The target is an ABC transporter domain-containing protein.

Target sequence: MSDYLINVSFDTRVTKTTRTLEVAESFGLGMDDNQFTLYDNLPVKIDQGDVVYITGQSGSGKSVILRELQRLMKDEGKTVASIDDITFDDDKNVIDQVGKTTAEALSLLSMAGLNDAYLFIRKPSEMSDGQRYRLKIAKLIESGANVWAADEFGAVLDRVTAQAVTSNFQRAARKIGATVMVATTHEDLINALRPGITITKHYKERVKVDYATEG

Starting binder sequence: MFEVKVTLNGGKTQTQTKTMKDDDLVTFDLKDPKNKSKSYIVVVDAFDGIITVYTYLTDEKEKSITLLEQKVYNLADVEGKTLTLNIESN

The predicted pose of the binder on its target:
Amino acid sequence: MSDYLINVSFDTRVTKTTRTLEVAESFGLGMDDNQFTLYDNLPVKIDQGDVVYITGQSGSGKSVILRELQRLMKDEGKTVASIDDITFDDDKNVIDQVGKTTAEALSLLSMAGLNDAYLFIRKPSEMSDGQRYRLKIAKLIESGANVWAADEFGAVLDRVTAQAVTSNFQRAARKIGATVMVATTHEDLINALRPGITITKHYKERVKVDYATEG
Amino acid sequence: MFEVKVTLNGGKTQTQTKTMKDDDLVTFDLKDPKNKSKSYIVVVDAFDGIITVYTYLTDEKEKSITLLEQKVYNLADVEGKTLTLNIESN
């Protein structure tokens, strides 16, 4: 069990960009301050294996929460991996780049929601976006990371596929005991994700943390 | 909780048994007694009250994978019991 305190402040010499201005406005901050604080000792209790859903409007500060939690968990000694950073070799067949044995590969791919044998002997360049997302889940499982992070999860997918992939993602995490943190503007993934912790940040509002009573 | 019992026939009979519950995935790897480069790999995946069983024939020498069979069961039908799966080797 870990209590995390989220503290995020920026130096006033931060380069003014569309993103930094959007963040400042979402917190009601002026860009001329010597230092402006986005979060000051925001407590979040996250146990290993919890599923965390971070939601709110675009530009509200969700990604900041997600990044700071990842940093705190890395500092605590946890292995953190973002699905957004997972890569694969487009010139290799799927089965040749997942797992150490064929049995392990089939287990990893099945946990990720890929069970079609014709895909296993194909290259990632021959897969749909949803299939490639599932392949990233398989490689994430293989990485052994105990914390999985995703920013704007499934945003590039049609909504039915996004829900299916989200279900695969949290299901895989539950099977191996990984902690999941997903940030997205979309609220249509909550039933697929089944979060025990919901962090809500709306534009110009304080963050709200809700804990599910049934875990 | 239920048991999954996988039997490979067609030579010396091989049986493996594992216990699982909903939201589990278990994998069986049964070597072909006549060809050590071949394995029958059974993936049993329980999710949301549905059990899906994938039976693959793999050949490490030929680098081939064939889905032999896909079956679906209801968890309610096997809870507290044994799900028996039989594979016939060629």

None of these binders has been made or assayed; all structures and outcomes are computed predictions.

Trial 1 makes the binder substitutions Y54N and E60N, and ranks lower than the starting design, which serves as the reference until a variant outranks it. On strand 5, Y54 lies against target N115 and hydrogen bonds to it, whereas the shorter asparagine hardly reaches it. Loop residue E60 has no stable partner, and N60 only grazes target T102. Losing the tyrosine is the likelier cause, though the pair cannot be separated here.

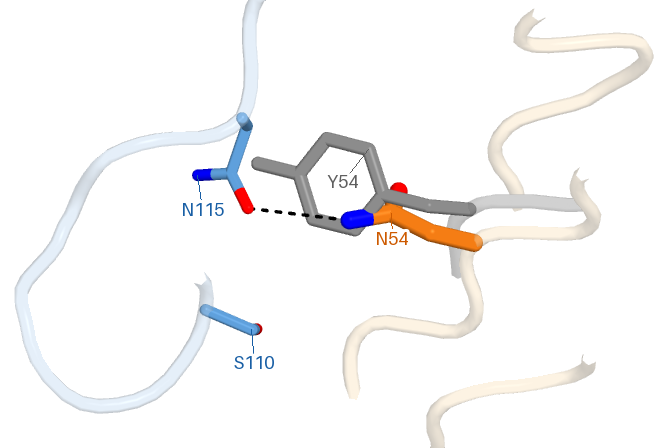
Y54N beside target S110 and N115, with the old side chain in gray, the new one in orange and target residues in blue. Here and below, any dashes link polar atoms that lie close in one sampled model; only those that persist from model to model count as bonds in the text.

Trial 2 combines L25W and F47E, for a predicted loss. On strand 3, L25 rests against target S110, M111 and K175. Tryptophan gives up S110, but reaches target I176 and hydrogen bonds to target S107. In a binder loop, E47 keeps the phenylalanine's contact with target R171 and adds a salt bridge to it. Elsewhere the binder gains contacts through T27 and I65, while Y56 loses its hydrogen bond to the backbone of target N115. New polar interactions do not guarantee a better design.

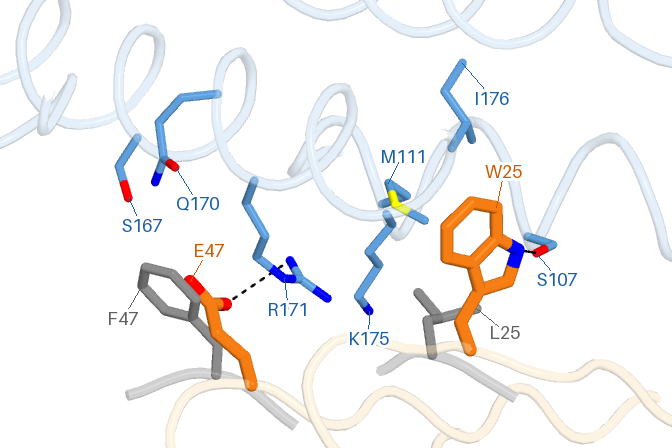
L25W and F47E, with target residues including S107, M111, R171, K175 and I176.

Trial 3, which pairs Y54N with T58F, scores below the reference. Asparagine again gives up the tyrosine's hydrogen bond and packing with target N115. Farther along strand 5, F58 meets target T102 just as threonine does, so its ring finds no new partner. The shared substitution adds to the suspicion that shortening Y54 is costly.

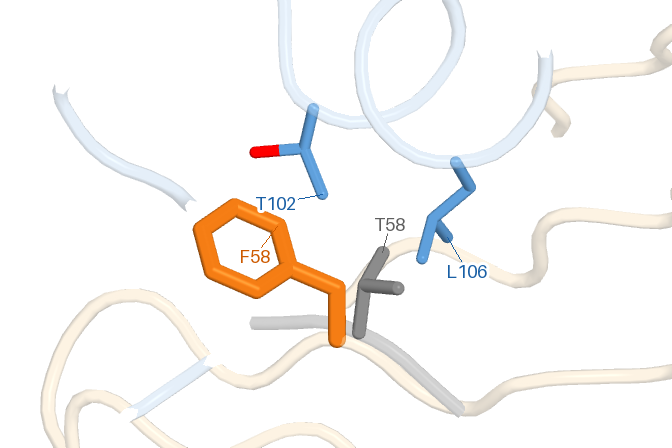
T58F beside target T102 and L106.

With Y54L and K63H, trial 4 ranks lower. Leucine still packs against target N115, but has no hydroxyl with which to hydrogen bond. On strand 6, H63 loses the lysine's faint contact with target I121, and binder D29 also comes away from target A103. Nonpolar contact alone may be a poor replacement for tyrosine at position 54, although each of its replacements comes with a second change.

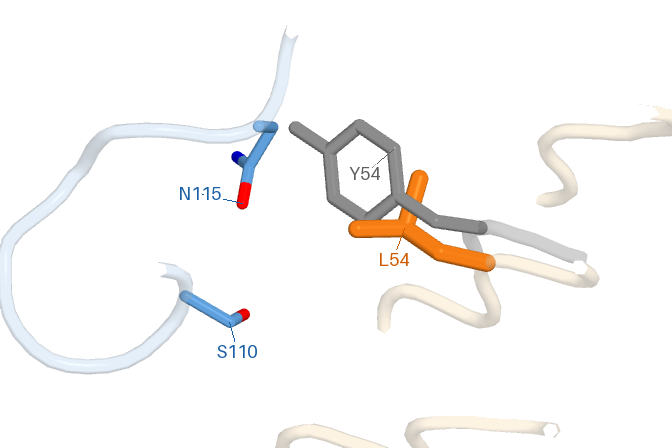
Y54L beside target S110 and N115.

Trial 5 introduces L25F and F47D, and the result is a predicted loss. F25 retains the leucine's partners and adds target S107, while D47 stays against target R171 and forms a salt bridge with it. Binder T27 and I65 gain contacts too, so the contacts do not explain the outcome. As in trial 2, an aromatic residue at 25 accompanies an acid at 47, and either could be responsible.

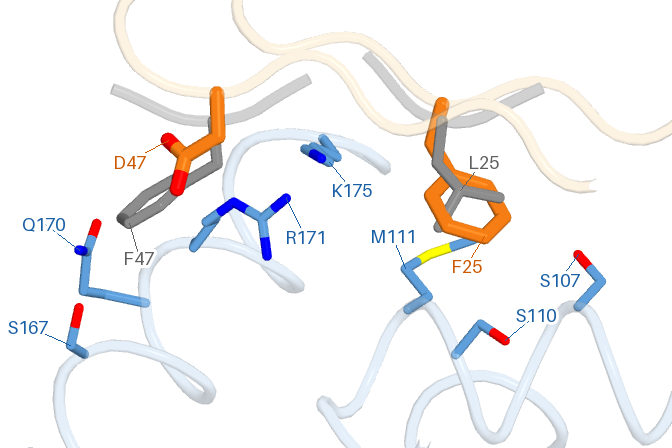
L25F and F47D, with target residues including S107, S110, M111, R171 and K175.

Trial 6 makes D23G and V43A and scores far below the reference. Beforehand, loop residue D23 only brushes target K175, and V43 on strand 4 lightly touches target L106 and S110. The variant cannot be placed reliably on the target, so its contacts are unknown. Glycine may loosen the loop, or alanine may weaken the strand and remove useful nonpolar surface.

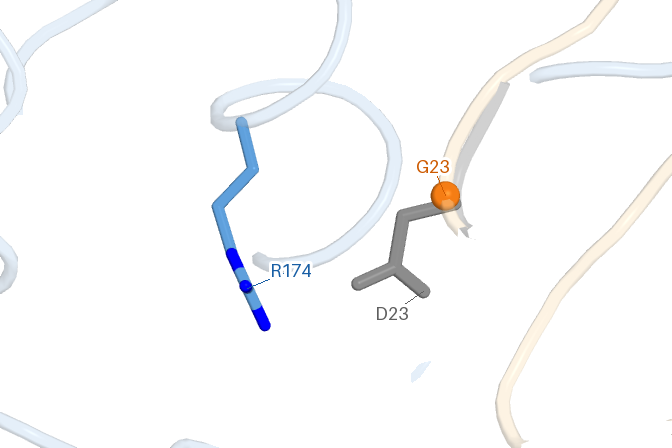
D23G near target R174, with the variant superimposed on the reference pose.

In trial 7, I41V and V43I together score above the reference. These strand 4 substitutions in effect move a methyl group along the binding face. V41 lets go of target T102 but keeps A103 and L106 of the same helix, while I43 turns the valine's glancing contacts with target L106 and S110 into steady packing. Binder T27 also gains a hydrogen bond to target S107. The redistributed bulk plausibly fits the helix better, while preserving the beta-branched side chains that suit a strand. Both substitutions pass into the new reference.

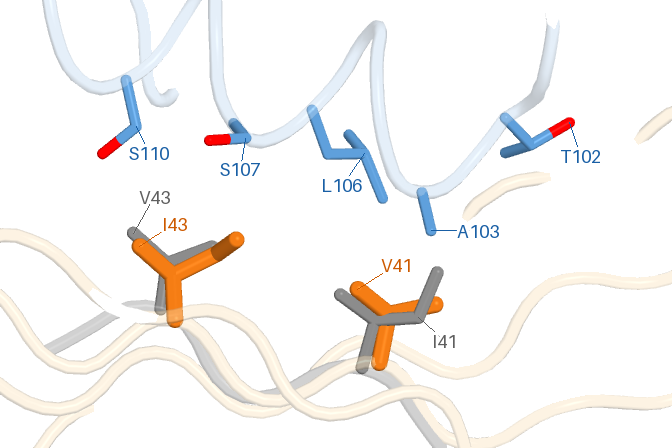
I41V and V43I beside target T102, A103, L106, S107 and S110.

Trial 8 tests D24Y with Y56M and brings a large predicted loss. Loop residue D24 makes only marginal contact with target K175. Y56, on strand 5, does much more, setting its ring against target L106 and F120 and hydrogen bonding to the backbone of target N115. The variant has no dependable pose. Methionine offers neither ring nor hydroxyl, which makes Y56M the stronger suspect, but D24Y may contribute.

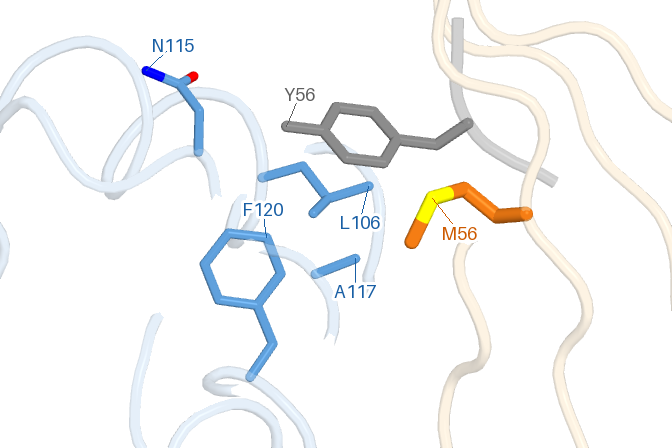
Y56M near target L106, N115, A117 and F120, with the variant superimposed on the reference pose.

Trial 9, the single substitution D29A, ranks lower. On strand 3, D29 sits against target A103, which alanine scarcely reaches. Here the loss belongs to one position, and it may reflect the aspartate's reach, its charge or both. A charged residue can be useful even without a salt bridge to the target.

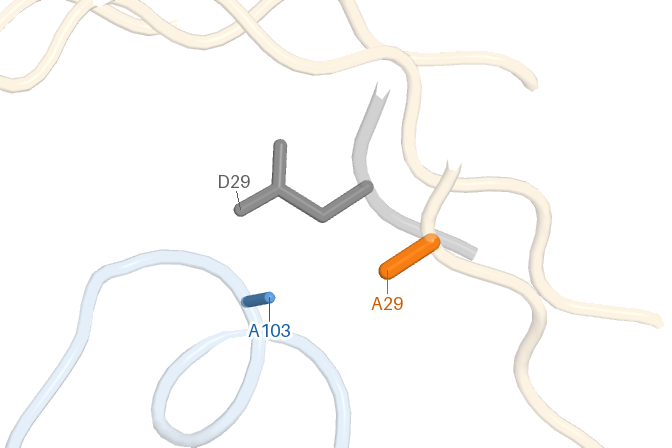
D29A beside target A103.

Trial 10 combines L25Y and T58S and ranks far lower. Y25 keeps target M111 and K175 but loses the leucine's contacts with target S107 and S110, and S58 no longer holds target T102. The binder shifts as a whole, with Y54 moving its packing from target N115 to L106, A117 and F120. The salt bridge from binder D45 to target R171 breaks, as does the hydrogen bond from Y56 to the target backbone. Tyrosine may be too bulky at 25, consistent with the other aromatics tried there, but the smaller residue at 58 could also matter.

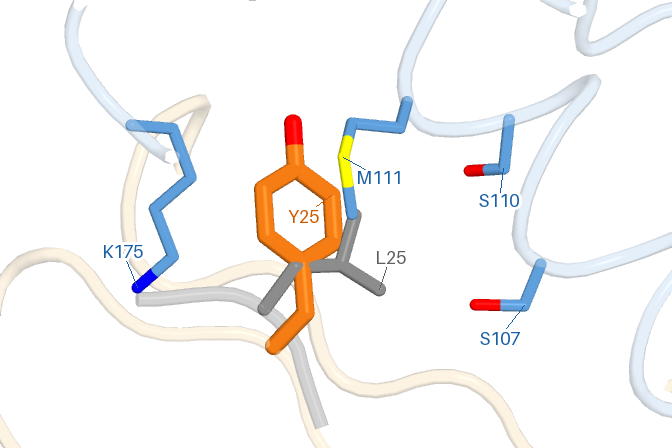
L25Y beside target S107, S110, M111 and K175.

T27Y and T58L, in trial 11, give a predicted loss. On strand 3, Y27 trades the threonine's hydrogen bond to target S107 for packing against target A103 and S107. L58 remains on target T102, and binder D24 gains a backbone hydrogen bond to target K175. A small polar residue may suit the target serine better, although every variant altered at 58 also scores below its reference.

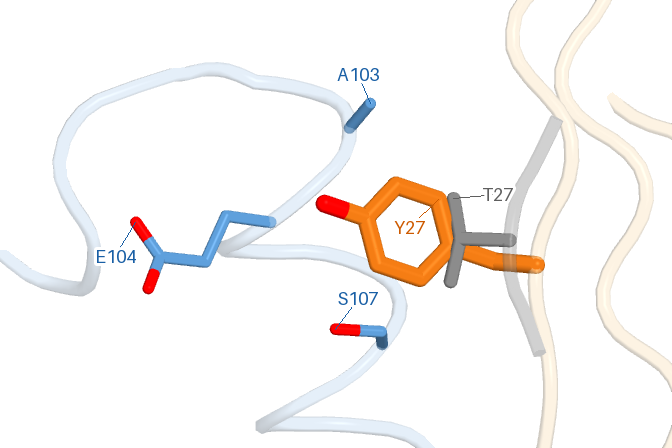
T27Y beside target A103, E104 and S107.

Trial 12 makes K63M and I65F on strand 6 and scores below the reference. Position 63 exchanges a faint contact with target I121 for one with target T102. I65 lies against target I95, L106, A117 and F120; phenylalanine drops A117 and adds T102 and I121. Meanwhile binder D29 leaves target A103, binder V41 leaves target L106, and Y56 loses its hydrogen bond to the target backbone. The larger ring may win its contacts at its neighbors' expense.

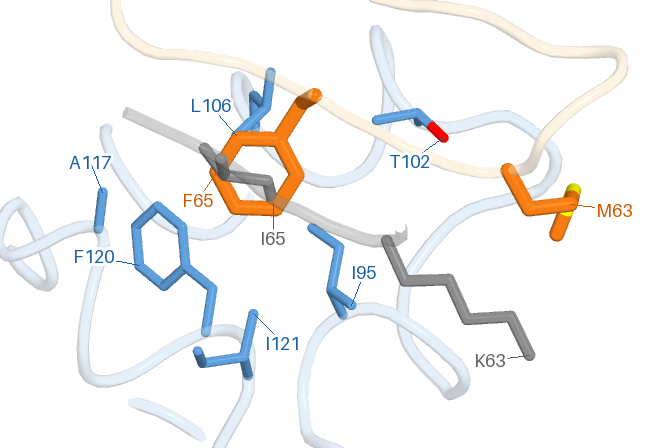
I65F and K63M among target I95, T102, L106, A117, F120 and I121.

Trial 13 makes F47L alone, for a predicted gain. Leucine packs against target R171 as phenylalanine does, and salt bridges appear elsewhere, from binder D23 to target R194 and from binder D24 to target K175. A smaller nonpolar side chain may let the binder's loops settle more favorably while still covering the arginine's aliphatic stem. The acids tried at 47 come with changes at 25, so they offer no clean comparison. F47L is carried forward.

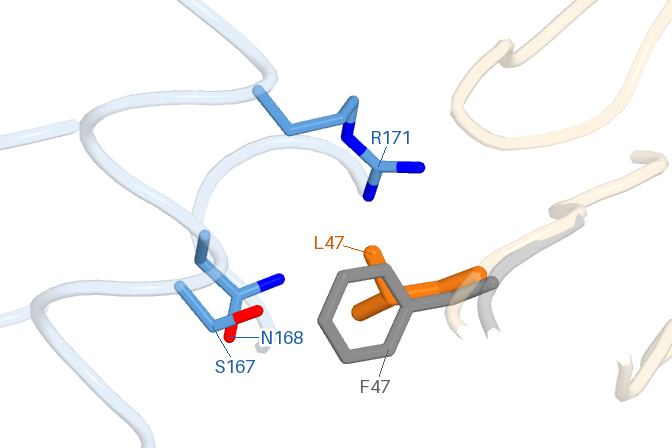
F47L near target S167, N168 and R171, with the previous binder superimposed on the new pose.

In trial 14, T52N ranks higher than the reference. Neither threonine nor asparagine at this strand 5 position makes a lasting contact with the target, so the interface offers no explanation, and an effect within the binder is only a possibility. The reference now includes N52.

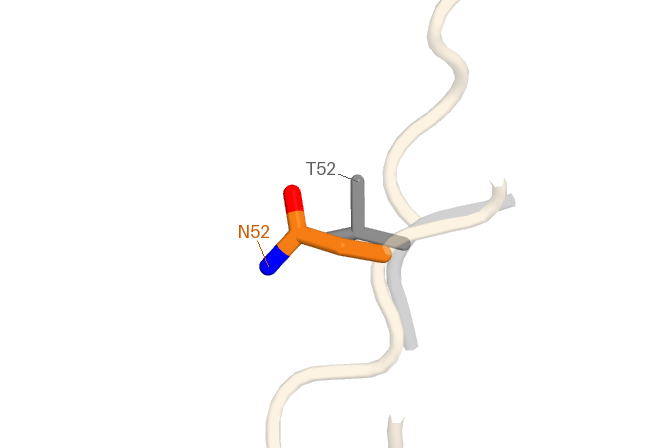
T52N, with no target residue near enough to be drawn.

Trial 15 pairs D48N with L67F and scores above the reference. Loop residue 48 switches its hydrogen bond from target S167 to N168. On strand 6, L67 only skims target N115 and A117, whereas phenylalanine settles against the nonpolar patch of target L106, A117, F120 and I121. Binder D23 and L25 gain contacts with target R171, and T27 packs against target S107. In exchange, binder A46 and Y54 lose hydrogen bonds to target R171 and N115 respectively, and L47 leaves target N168. Covering the patch is an attractive explanation, but neither substitution is tested alone. Both are kept.

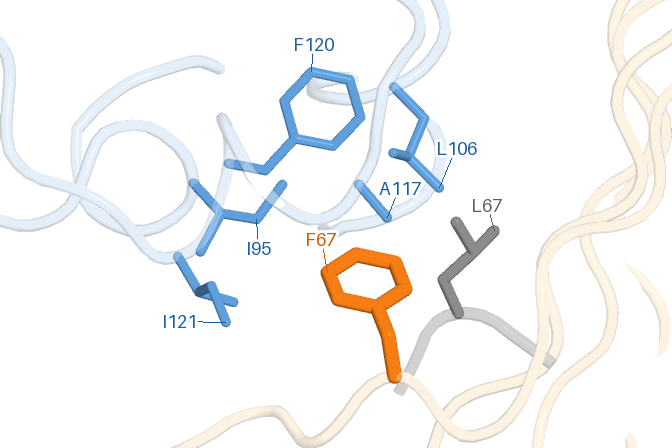
L67F near target I95, L106, A117, F120 and I121, with the previous binder superimposed on the new pose.

Trial 16 introduces D29M, and the predicted loss is large. Methionine still touches target A103, but target R171 loses its salt bridge with binder D45, its backbone hydrogen bond with binder D23 and its packing with binder L25. Since both a shorter and a longer nonpolar residue fare worse at 29, the aspartate's polarity or shape probably matters beyond simple contact, perhaps by helping to orient the binder.

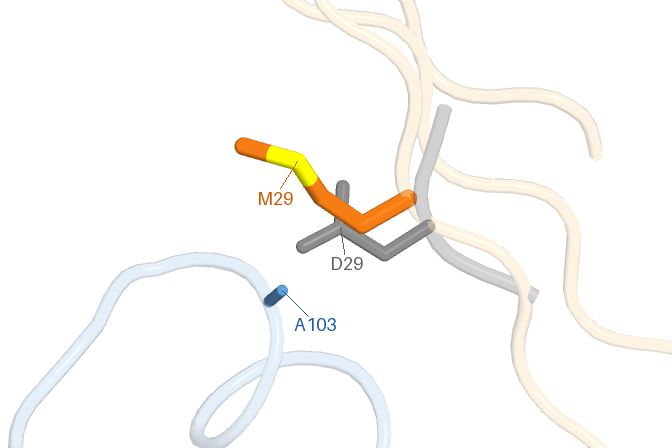
D29M beside target A103.

The best design overall is that of trial 15, which carries I41V, V43I, F47L, D48N, T52N and L67F. It ranks far higher than the start, and its interface is predicted with confidence.

Final binder sequence: MFEVKVTLNGGKTQTQTKTMKDDDLVTFDLKDPKNKSKSYVVIVDALNGIINVYTYLTDEKEKSITFLEQKVYNLADVEGKTLTLNIESN

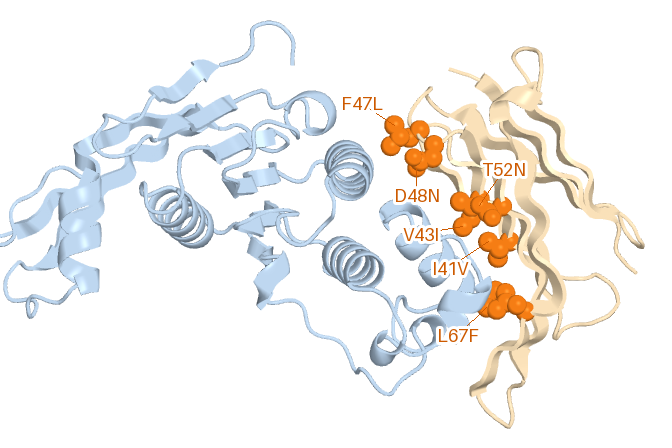
The final complex, with the target in pale blue, the binder in pale orange and side chains that differ from the start as orange spheres.

Against this target, the predictions favor a sheet with closely fitted nonpolar side chains: V41 and I43 along target A103, L106 and S110, and L25 against target S110, M111 and R171. Aromatic rings suit the patch around target L106, A117 and F120. In the best design, binder F67 and Y54 cover it, while Y56 and I65 lie against target T102. The favored polar contacts run from binder T27 to target S107, from N48 to target N168, and from Y54 and Q70 to the target backbone around N115. The basic target residues R171 and K175 pair with binder acids D45 and D24, with a leucine at 47 alongside the arginine.

The predictions most clearly disfavor replacing binder D29 with alanine or methionine. With less certainty, because the substitutions come in pairs, they also disfavor aromatics at binder positions 25, 27 and 65, acids at 47, glycine at 23 with alanine at 43, and replacing Y54, Y56 or T58. The salt bridge from D45 to target R171 appears worth protecting, since it is absent in both large losses that retain a modelled pose. Added bulk is favored chiefly where a side chain falls just short of a nonpolar target surface, as at 43 and 67.